# Mutations at the interface of a minibinder with a GntR family regulator

The target was a GntR family transcriptional regulator, or possibly one domain of it. The binding site spanned helices and loops, bringing together a stretch near the N-terminus and several segments from the C-terminal half of the chain.

Target sequence: MSVVDAVRADIVQGVLQPGTRITEAALAERYGVSRVPVREALRGLEAEGFVESRPNVGSRVAEIPFDEADDLFAVREALEISTARRAAGRARARFGGGGGEGGGAGATAGGADDDWHRVRQSLEQLLDEGDAAVVAGDLDRLVDLNERFHIGIAELSRSRTLATLLRQLSRKIEWLYALDEFSRGKRLWPDHRVILAAIDAGDADRAAELMGRHVRESRVGYLGRTAPAEVVEQLRAAPVPTAGGAA

Starting sequence of the 90-residue minibinder: MTEEEKKLLRRINRAQYISRQVIKNAKEMVGTGDSEARRRRKREIAAILREQLEILLELLDEIEASGLSEEKFRELQDLKDEILDLEDQL

This is the structural model for those sequences.
Amino acid sequence: MSVVDAVRADIVQGVLQPGTRITEAALAERYGVSRVPVREALRGLEAEGFVESRPNVGSRVAEIPFDEADDLFAVREALEISTARRAAGRARARFGGGGGEGGGAGATAGGADDDWHRVRQSLEQLLDEGDAAVVAGDLDRLVDLNERFHIGIAELSRSRTLATLLRQLSRKIEWLYALDEFSRGKRLWPDHRVILAAIDAGDADRAAELMGRHVRESRVGYLGRTAPAEVVEQLRAAPVPTAGGAA
Amino acid sequence: MTEEEKKLLRRINRAQYISRQVIKNAKEMVGTGDSEARRRRKREIAAILREQLEILLELLDEIEASGLSEEKFRELQDLKDEILDLEDQL
């Protein structure tokens, strides 16, 4: 594991809190390396938005301003509405819209069947693991499983552009979920099976609506704790943009 | 440090971060106007404060049972007391 990866993990996992001062010497000691790779890691983390540096002041773990978090959720909302819609559209094309849960219908699609089945089965395993994590109260596990679920939906969509954009944002999204999901992981987890069921049914509009509401609830939950009242009021008034997409 | 202690420490750190944000937002609402939107937001913040208080109380019990850190215990207790004071003001 590279130094940059180790520091990023400590930030995301909460070992290094937002606003904490960090120095090259302290990190070099912490990870048992010289200062050169630490300096390089800090530049990379600053570029990713995990670290803030100022001349003559030093470096700190970034604060996540509520407007930046709101922007990340907005991008996520748009991307995942699209991935859910497209995944459901593909299910409809493969199974004629009747290929939902419990449908033992033979596959009608061509040579890509193995990829759909493989990804779909891994999502079922993820959901089983998440259900167990909810019972166990293992919120750190839920954060990991949540990210893997959303990436898996993007894989089912077979849109390389949407999957690539979501992966690029995933590290900061994971950070936001770690901060927010700690208090509400149980409440939001059941949504994932309902979303996947809509995808299995080939109901593109329903899958998009359910995913959009799911991400919006995460957005409202996080900003409700971290943002000024008028921001939250405006967000609650804004519609979830699920209508009218040309799927 | 055991894996259980590491997990507890991460939960403590996250709870501290969120508590500070919630406290900041609650302070901004103390003494503000009485429009319907403001009353709704005050009720929401009060509910969030109660949720956060429950989280802090659970963590305080777990720190005491584990003996992990008196420093962290006092830090969380200070946040708990501040949340209680704000709840009374809303």
């Amino acid at each position: 594991m590279s130094v940059v990866d180790a520091v990023r993990a400590d930030i995301v996992q909460g070992v290094l809190q937002p606003g904490t001062r960090i120095t090259e010497a302290a990190l070099a000691e912490r990870y048992g390396v010289s200062r050169v790779p630490v300096r390089e890691a800090l530049r990379g983390l600053e570029a990713e938005g995990f670290v803030e540096s100022r001349p003559n002041v030093g470096s700190r773990v970034a604060e996540i301003p509520f407007d930046e978090a709101d922007d990340l959720f907005a991008v996520r909302e748009a991307l995942e509405i699209s991935t859910a819609r497209r995944a459901a559209g593909r299910a409809r094309a493969r199974f004629g819209g009747g290929g939902g849960e419990g449908g033992g219908a033979g596959a009608t699609a061509g040579g890509a069947d193995d990829d759909w089945h493989r990804v779909r089965q891994s999502l079922e395993q993820l959901l089983d693991e998440g259900d167990a994590a909810v019972v166990a109260g293992d919120l750190d596990r839920l954060v990991d499983l949540n990210e893997r679920f959303h990436i898996g939906i993007a894989e089912l969509s077979r849109s390389r552009t949407l999957a690539t954009l979501l992966r690029q944002l995933s590290r900061k999204i994971e950070w936001l979920y770690a901060l927010d999901e700690f208090s509400r992981g149980k409440r939001l987890w059941p949504d994932h099976r309902v979303i996947l069921a809509a995808i299995d049914a080939g109901d593109a509009d329903r899958a998009a609506e359910l995913m959009g509401r799911h991400v919006r609830e995460s957005r409202v939950g996080y900003l409700g704790r971290t943002a000024p009242a008028e921001v939250v009021e405006q967000l609650r008034a804004a519609p979830v943009p699920t209508a009218g997409g040309a799927a | 440090m055991t894996e259980e202690e590491k997990k507890l420490l991460r939960r403590i750190n996250r709870a501290q971060y969120i508590s500070r944000q919630v406290i900041k937002n609650a302070k901004e609402m103390v003494g503000t106007g009485d429009s319907e939107a403001r009353r709704r937001r005050k009720r929401e913040i009060a509910a969030i404060l109660r949720e956060q208080l429950e989280i802090l109380l659970e963590l305080l019990d777990e720190i005491e049972a584990s003996g992990l850190s008196e420093e962290k215990f006092r830090e969380l207790q200070d946040l708990k007391d501040e949340i209680l004071d704000l709840e009374d003001q809303l």

All structures and outcomes described here were computed, and none was measured. In the starting model, binder helix 1 ran from target Q13 and D140, past L179, to R225 and T226, while binder helix 2 met target F182 and the stretch from G224 to R236. Each design was made from, and compared with, the running best, initially the starting sequence. Mutations always refer to the binder.

## 1. R11F+V22D+N25F

Predicted affinity was far lower with R11F+V22D+N25F. On binder helix 1, R11 had rested against target F182 and V22 against target R225, while N25 had hydrogen-bonded to the target backbone at R225 and A227. Phenylalanine cannot make those bonds, which may have contributed, but no reliable complex was predicted.

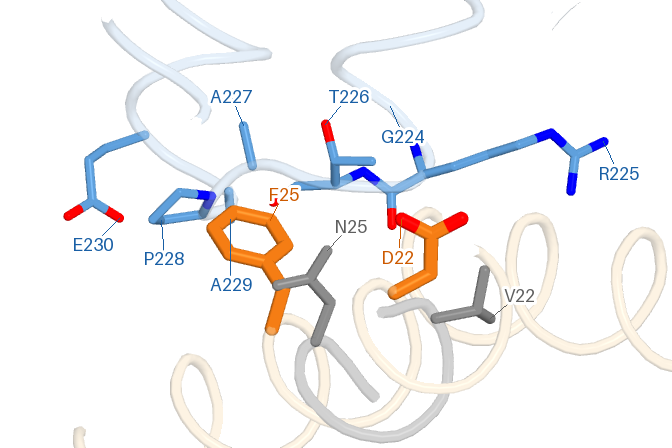
N25F and V22D, laid onto the earlier design's pose near target R225 and A227, with old side chains gray, new ones orange and target residues blue. Only one of the repeated predictions is pictured each time, with dashes for its possible hydrogen bonds; the text counts only contacts that most of the models share.

## 2. Y17R+R20Y+N25M

Y17R+R20Y+N25M underperformed badly in silico. Binder Y17 had covered target P18 and L179, a nonpolar patch probably better suited to a ring than to a charge, whereas R20 had only grazed target Q17. Methionine also removed the hydrogen-bonding amide of binder N25. The binder's placement became uncertain.

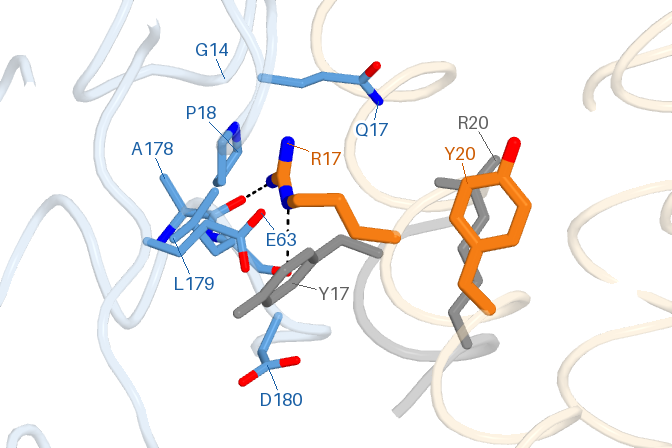
Y17R and R20Y beside target Q17, P18 and L179.

## 3. R14V+E44Q+I55S

With R14V+E44Q+I55S, predicted binding was greatly reduced. Binder R14 had bonded to the backbone of target Q13 and formed a salt bridge with target D140. On helix 2, E44 had paired with target R236, and I55 had lain against target F182. Removing both charges and a hydrophobic contact plausibly explained why no dependable binding mode emerged.

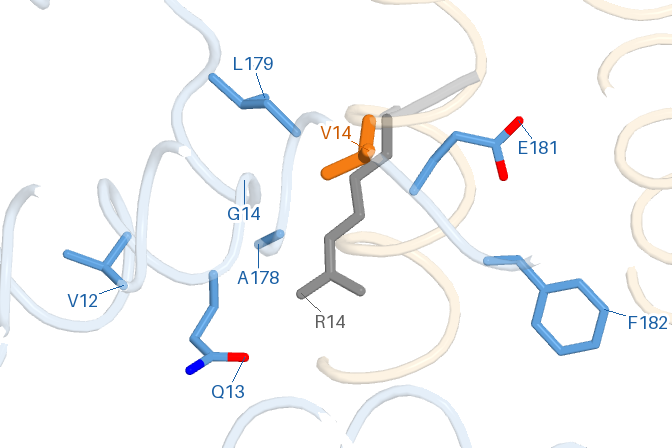
R14V among target Q13, A178 and L179.

## 4. R11H+I45L+I48F

R11H+I45L+I48F outperformed the starting design in silico and became the running best. Binder I48 had touched only target R225, but the broader F48 ring also covered G224, where the lack of a side chain leaves the backbone accessible. Binder L45 brushed the same glycine, and binder R41 gained a hydrogen bond to the backbone of target A227. H11 gave up the contact with target F182 for glancing ones with D140 and E181. Closer seating of helix 2 was a possible explanation, although no mutation was isolated.

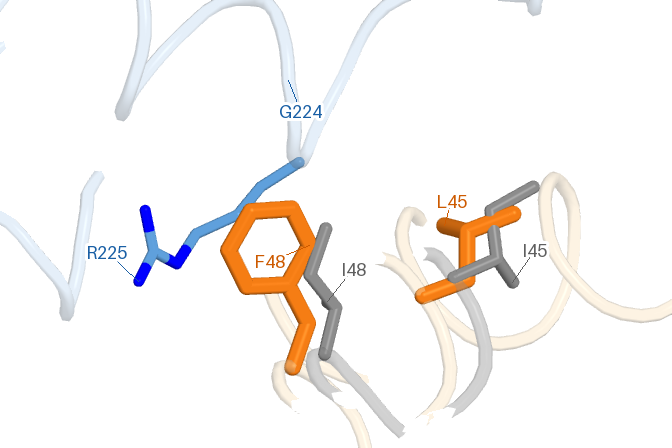
I48F and I45L opposite target G224 and R225.

## 5. K7R+E44Y+E51Q

The design carrying K7R+E44Y+E51Q was far inferior by the score. Binder E44 and E51 had formed salt bridges with target R236 and R225, respectively, and both replacements were neutral. That loss seemed a likelier cause than the conservative change at peripheral binder K7, though the modelled complex was too uncertain to inspect.

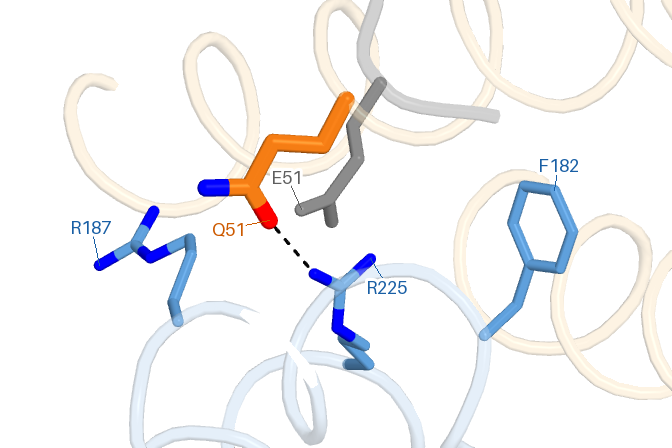
E51Q with target F182, R187 and R225.

## 6. K7H+R14I+I18K

K7H+R14I+I18K sharply lowered predicted affinity. Isoleucine could not reproduce the polar bonds from binder R14 to target Q13 and D140. Binder I18 had nestled against target L179 and R225, so lysine would bring a positive charge near both a hydrocarbon and a like charge. Either change might have contributed to the absence of a credible pose.

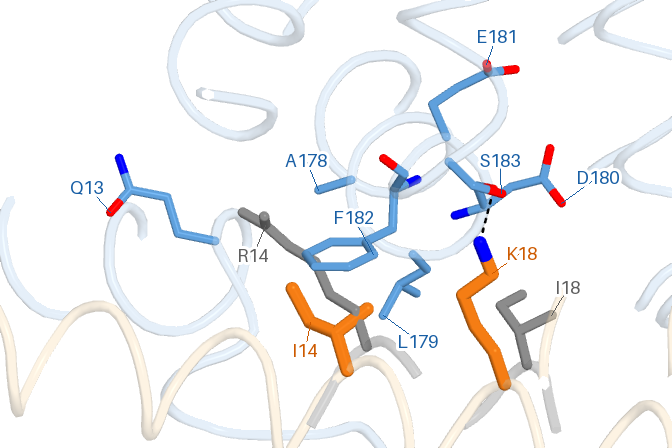
R14I and I18K near target Q13, A178, L179 and D180.

## 7. K7N

K7N alone reduced predicted binding. At the edge of the site, binder K7 had lightly touched target D138 and D140, while asparagine reached only D140. Such faint contacts explained little, but lysine may have offered longer-range attraction to this acidic pair.

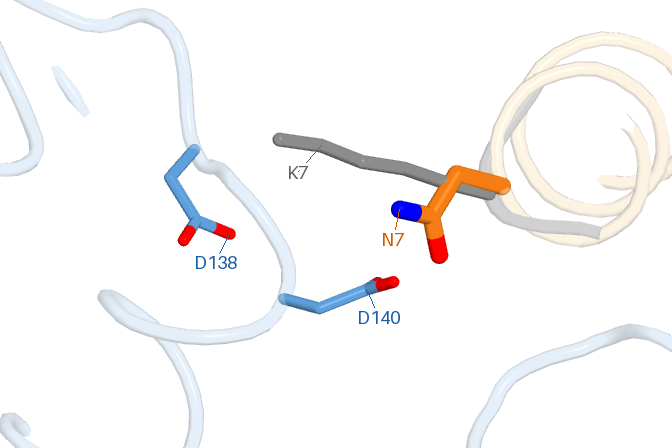
K7N alongside target D138 and D140.

## 8. I18M

Predicted affinity was higher with I18M, which was carried forward. In the middle of binder helix 1, isoleucine had contacted target L179 and R225. Methionine kept both and extended to target D180, Y222 and T226. The gain belonged to this mutation alone, probably because a longer, unbranched and flexible side chain filled the space between the target segments more completely, without the charge that lysine had brought.

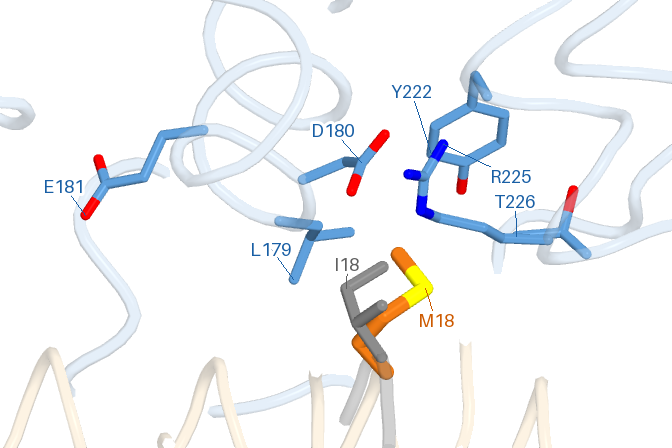
I18M amid target L179, D180, Y222, R225 and T226.

## 9. R10S+V22W+E51L

R10S+V22W+E51L performed far below the running best in silico. Binder R10 had lain along target Q13 and V15 and paired with D140, a role for which serine lacks both length and charge. E51L removed the charge partner of target R225, and tryptophan may have crowded that arginine where binder V22 had fitted. No trustworthy pose was available to distinguish these possibilities.

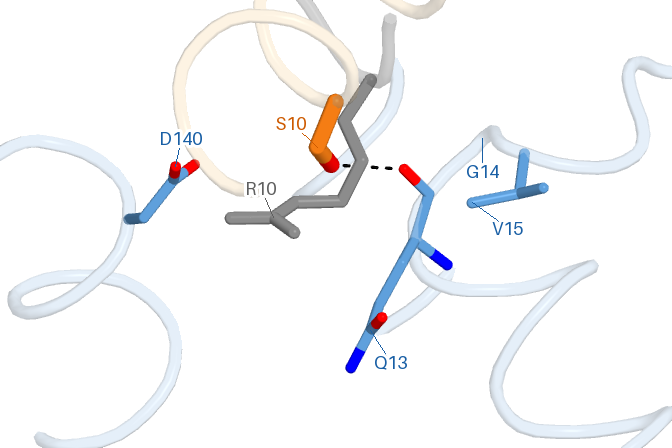
R10S next to target Q13, V15 and D140.

## 10. Q16N+Q21Y+E51H

Predicted binding fell steeply with Q16N+Q21Y+E51H. Binder N16 lost a marginal contact with target Q17, and Y21 met target T226 as glutamine had. H51 leaned on target F182 instead of forming a salt bridge with R225. Binder R14 also shifted its hydrogen bond from the backbone of target Q13 to that of A178 and stopped packing against E181. The lost salt bridge and this rearrangement were both plausible causes.

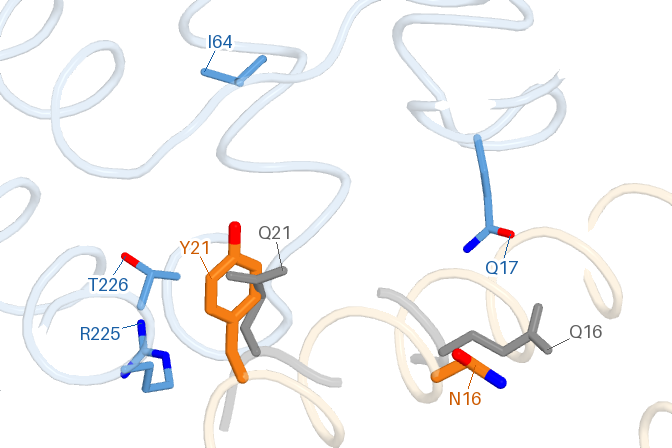
Q21Y and Q16N with target Q17, R225 and T226.

## 11. R14L+R20H+F48I

By the score, R14L+R20H+F48I was markedly inferior. In the running best, binder R14 formed salt bridges with both target D140 and E181 and bonded to the Q13 backbone, whereas leucine merely skimmed target A178 and L179. Binder M18 lost target D180, although I55 gained target S183. Since I48 retained the partners of F48 and H20 lost only a faint contact, the missing R14 network was the likeliest cause.

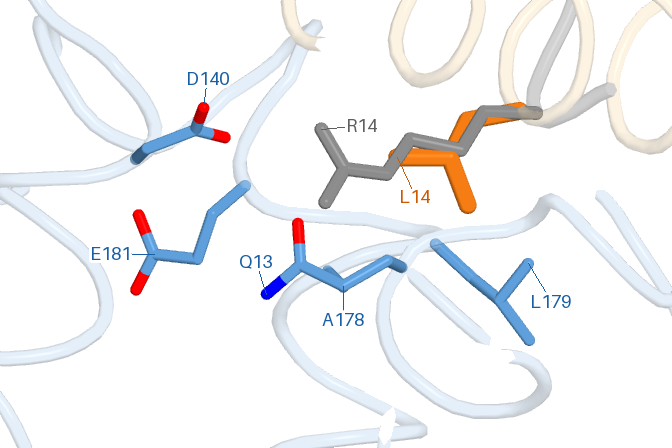
R14L facing target Q13, D140, A178 and E181.

## 12. H11R+M18I+F48I

H11R+M18I+F48I, which restored three starting residues, lowered predicted affinity. Binder H11 had by now formed a hydrogen bond to target D140, but arginine found no stable partner. I18 kept target L179 and D180 while losing Y222, R225 and T226, and I48 no longer covered target G224. The reduced packing was consistent with designs 4 and 8.

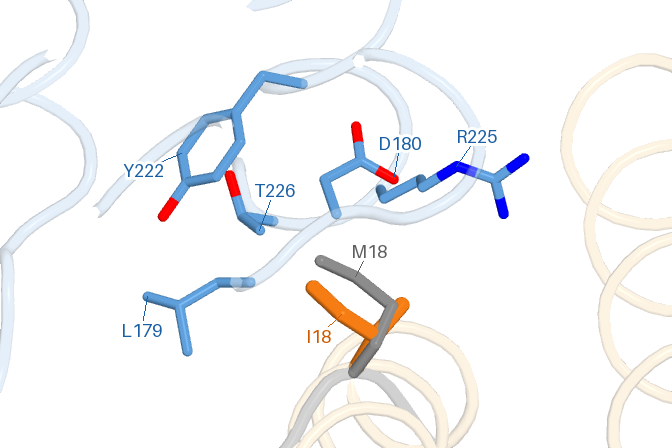
M18I with target L179, D180, Y222, R225 and T226.

## 13. K7H+R14E+M29F

K7H+R14E+M29F strongly reduced predicted binding. Binder K7 and M29 had been at the fringes, near target D140 and A229, respectively. R14E, in contrast, reversed the charge facing target D140 and E181. Repulsion between carboxylates was a reasonable inference, although the binder could not be placed with confidence.

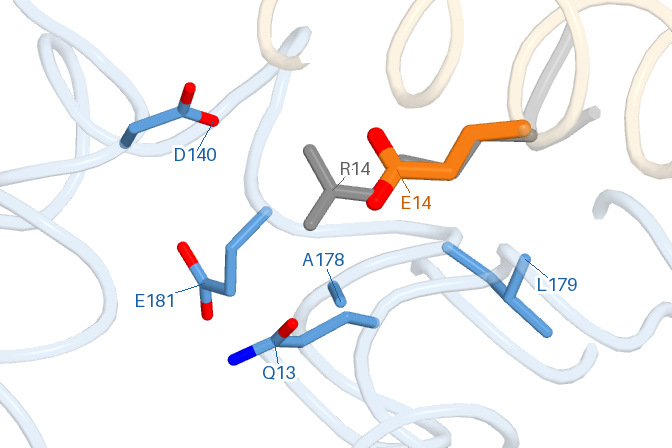
R14E near target Q13, D140 and E181.

## 14. Q52R+E75Q+Q89K

Q52R+E75Q+Q89K improved predicted binding, and all three mutations entered the running best. Binder Q52 had made no lasting contact, but the longer arginine hydrogen-bonded to target S183, despite approaching the like charge of target R225. Neighbouring binder E51 also gained a hydrogen bond and packing with that serine. Positions 75 and 89, on helix 3, had no consistent target contact before or after. The new bonds may have produced the gain, but all three mutations made the binder more positive, and none was tested alone.

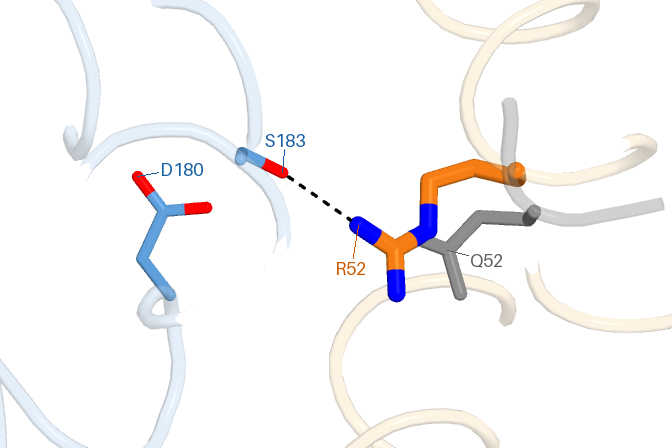
Q52R beside target D180 and S183.

## 15. R14T+R20Y+A37K

The R14T+R20Y+A37K design underperformed in silico. Binder T14 settled against target L179 without the arginine's bonds to Q13, D140 and E181. Y20 lost a light contact with target Q17, and binder R52 released target S183. In return, K37 on helix 2 formed a salt bridge with target E233, which alanine had scarcely reached, and binder H11 bonded to target D140. These gains may explain why the decline was smaller than in other designs lacking R14.

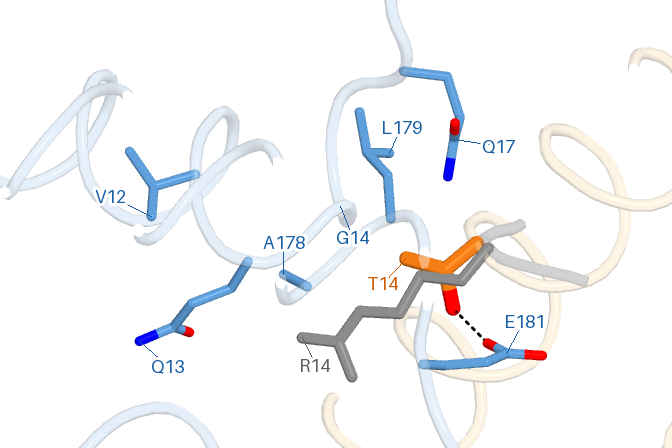
R14T among target Q13, A178, L179 and E181.

## 16. R10K+N13L+F48Y

Predicted affinity was lower for R10K+N13L+F48Y. Binder K10 preserved the salt bridge with target D140, and Y48 still covered target G224 and R225. L13 kept its main-chain bond to target Q17 and rested on V15, but could not replace asparagine's hydrogen bonds to the target backbone at G14 and V15. That was the clearest structural loss and a possible cause.

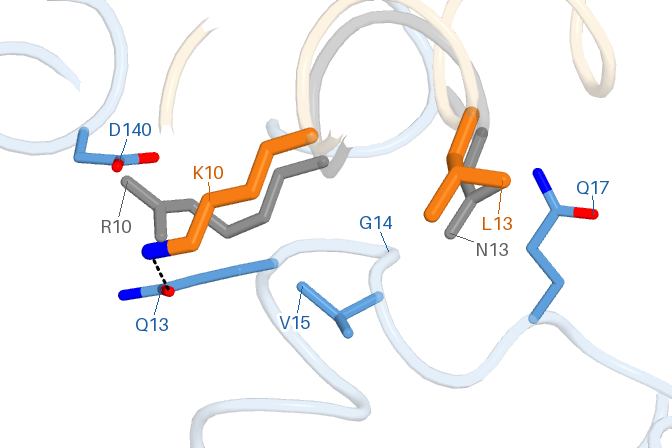
R10K and N13L along target Q13, G14, V15, Q17 and D140.

## 17. N13E+R20G+F48S

N13E+R20G+F48S proved far inferior by the score. Binder E13 stayed against target Q17 but, lacking an amide donor, lost the bonds to the target G14 and V15 backbone. S48 hardly reached target R225 and left G224, which binder R41 now contacted. Glycine at binder position 20 gave up little contact but may have destabilised helix 1, adding to the loss of hydrogen bonds and aromatic packing.

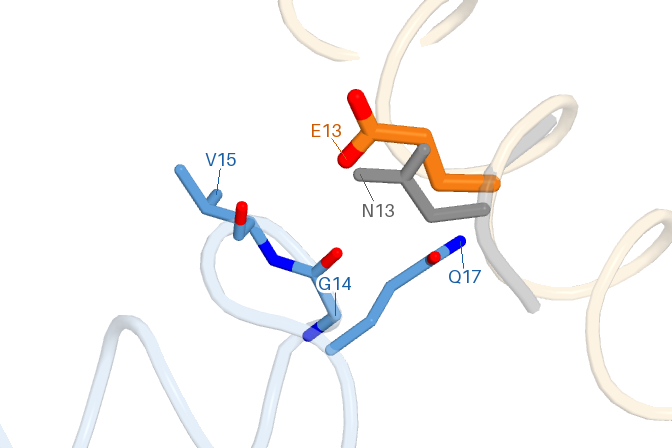
N13E opposite target G14, V15 and Q17.

## The best design and the preferences of the site

Design 14 was the best overall, with far higher predicted affinity than the starting binder and a confidently modelled interface. It carried R11H+I18M+I45L+I48F+Q52R+E75Q+Q89K.

Final sequence: MTEEEKKLLRHINRAQYMSRQVIKNAKEMVGTGDSEARRRRKRELAAFLRERLEILLELLDEIEASGLSEEKFRQLQDLKDEILDLEDKL

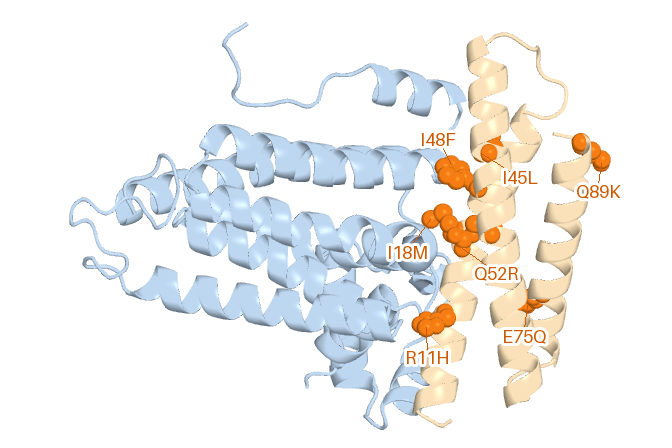
The final complex, with the target pale blue, the binder pale orange and side chains that differ from the start as orange spheres.

On binder helix 1, the predictions favored a polar cluster followed by a hydrophobic one. They preferred arginine at position 14, joining target Q13, D140 and E181, a positive residue at 10 for target D140, and asparagine at 13 for the backbone of the target loop. Further along, binder Y17 covered target P18 and L179, methionine suited position 18 better than isoleucine, and compact V22 and hydrogen-bonding N25 met the segment around target R225.

On binder helix 2, they favored phenylalanine at 48 over target G224 and R225, glutamates at 44 and 51 opposite target R236 and R225, and hydrophobic I55 against target F182. Binder R41 and R52 added hydrogen bonds to the target backbone and to target S183, respectively.

The predictions disfavored designs that replaced binder R14, neutralised those glutamates, removed the amides at 13 or 25, or put charged or very small residues at the hydrophobic positions. Only the preferences for methionine over isoleucine at 18 and lysine over asparagine at 7 came from single mutations; the rest were inferred from combined mutations and modelled contacts.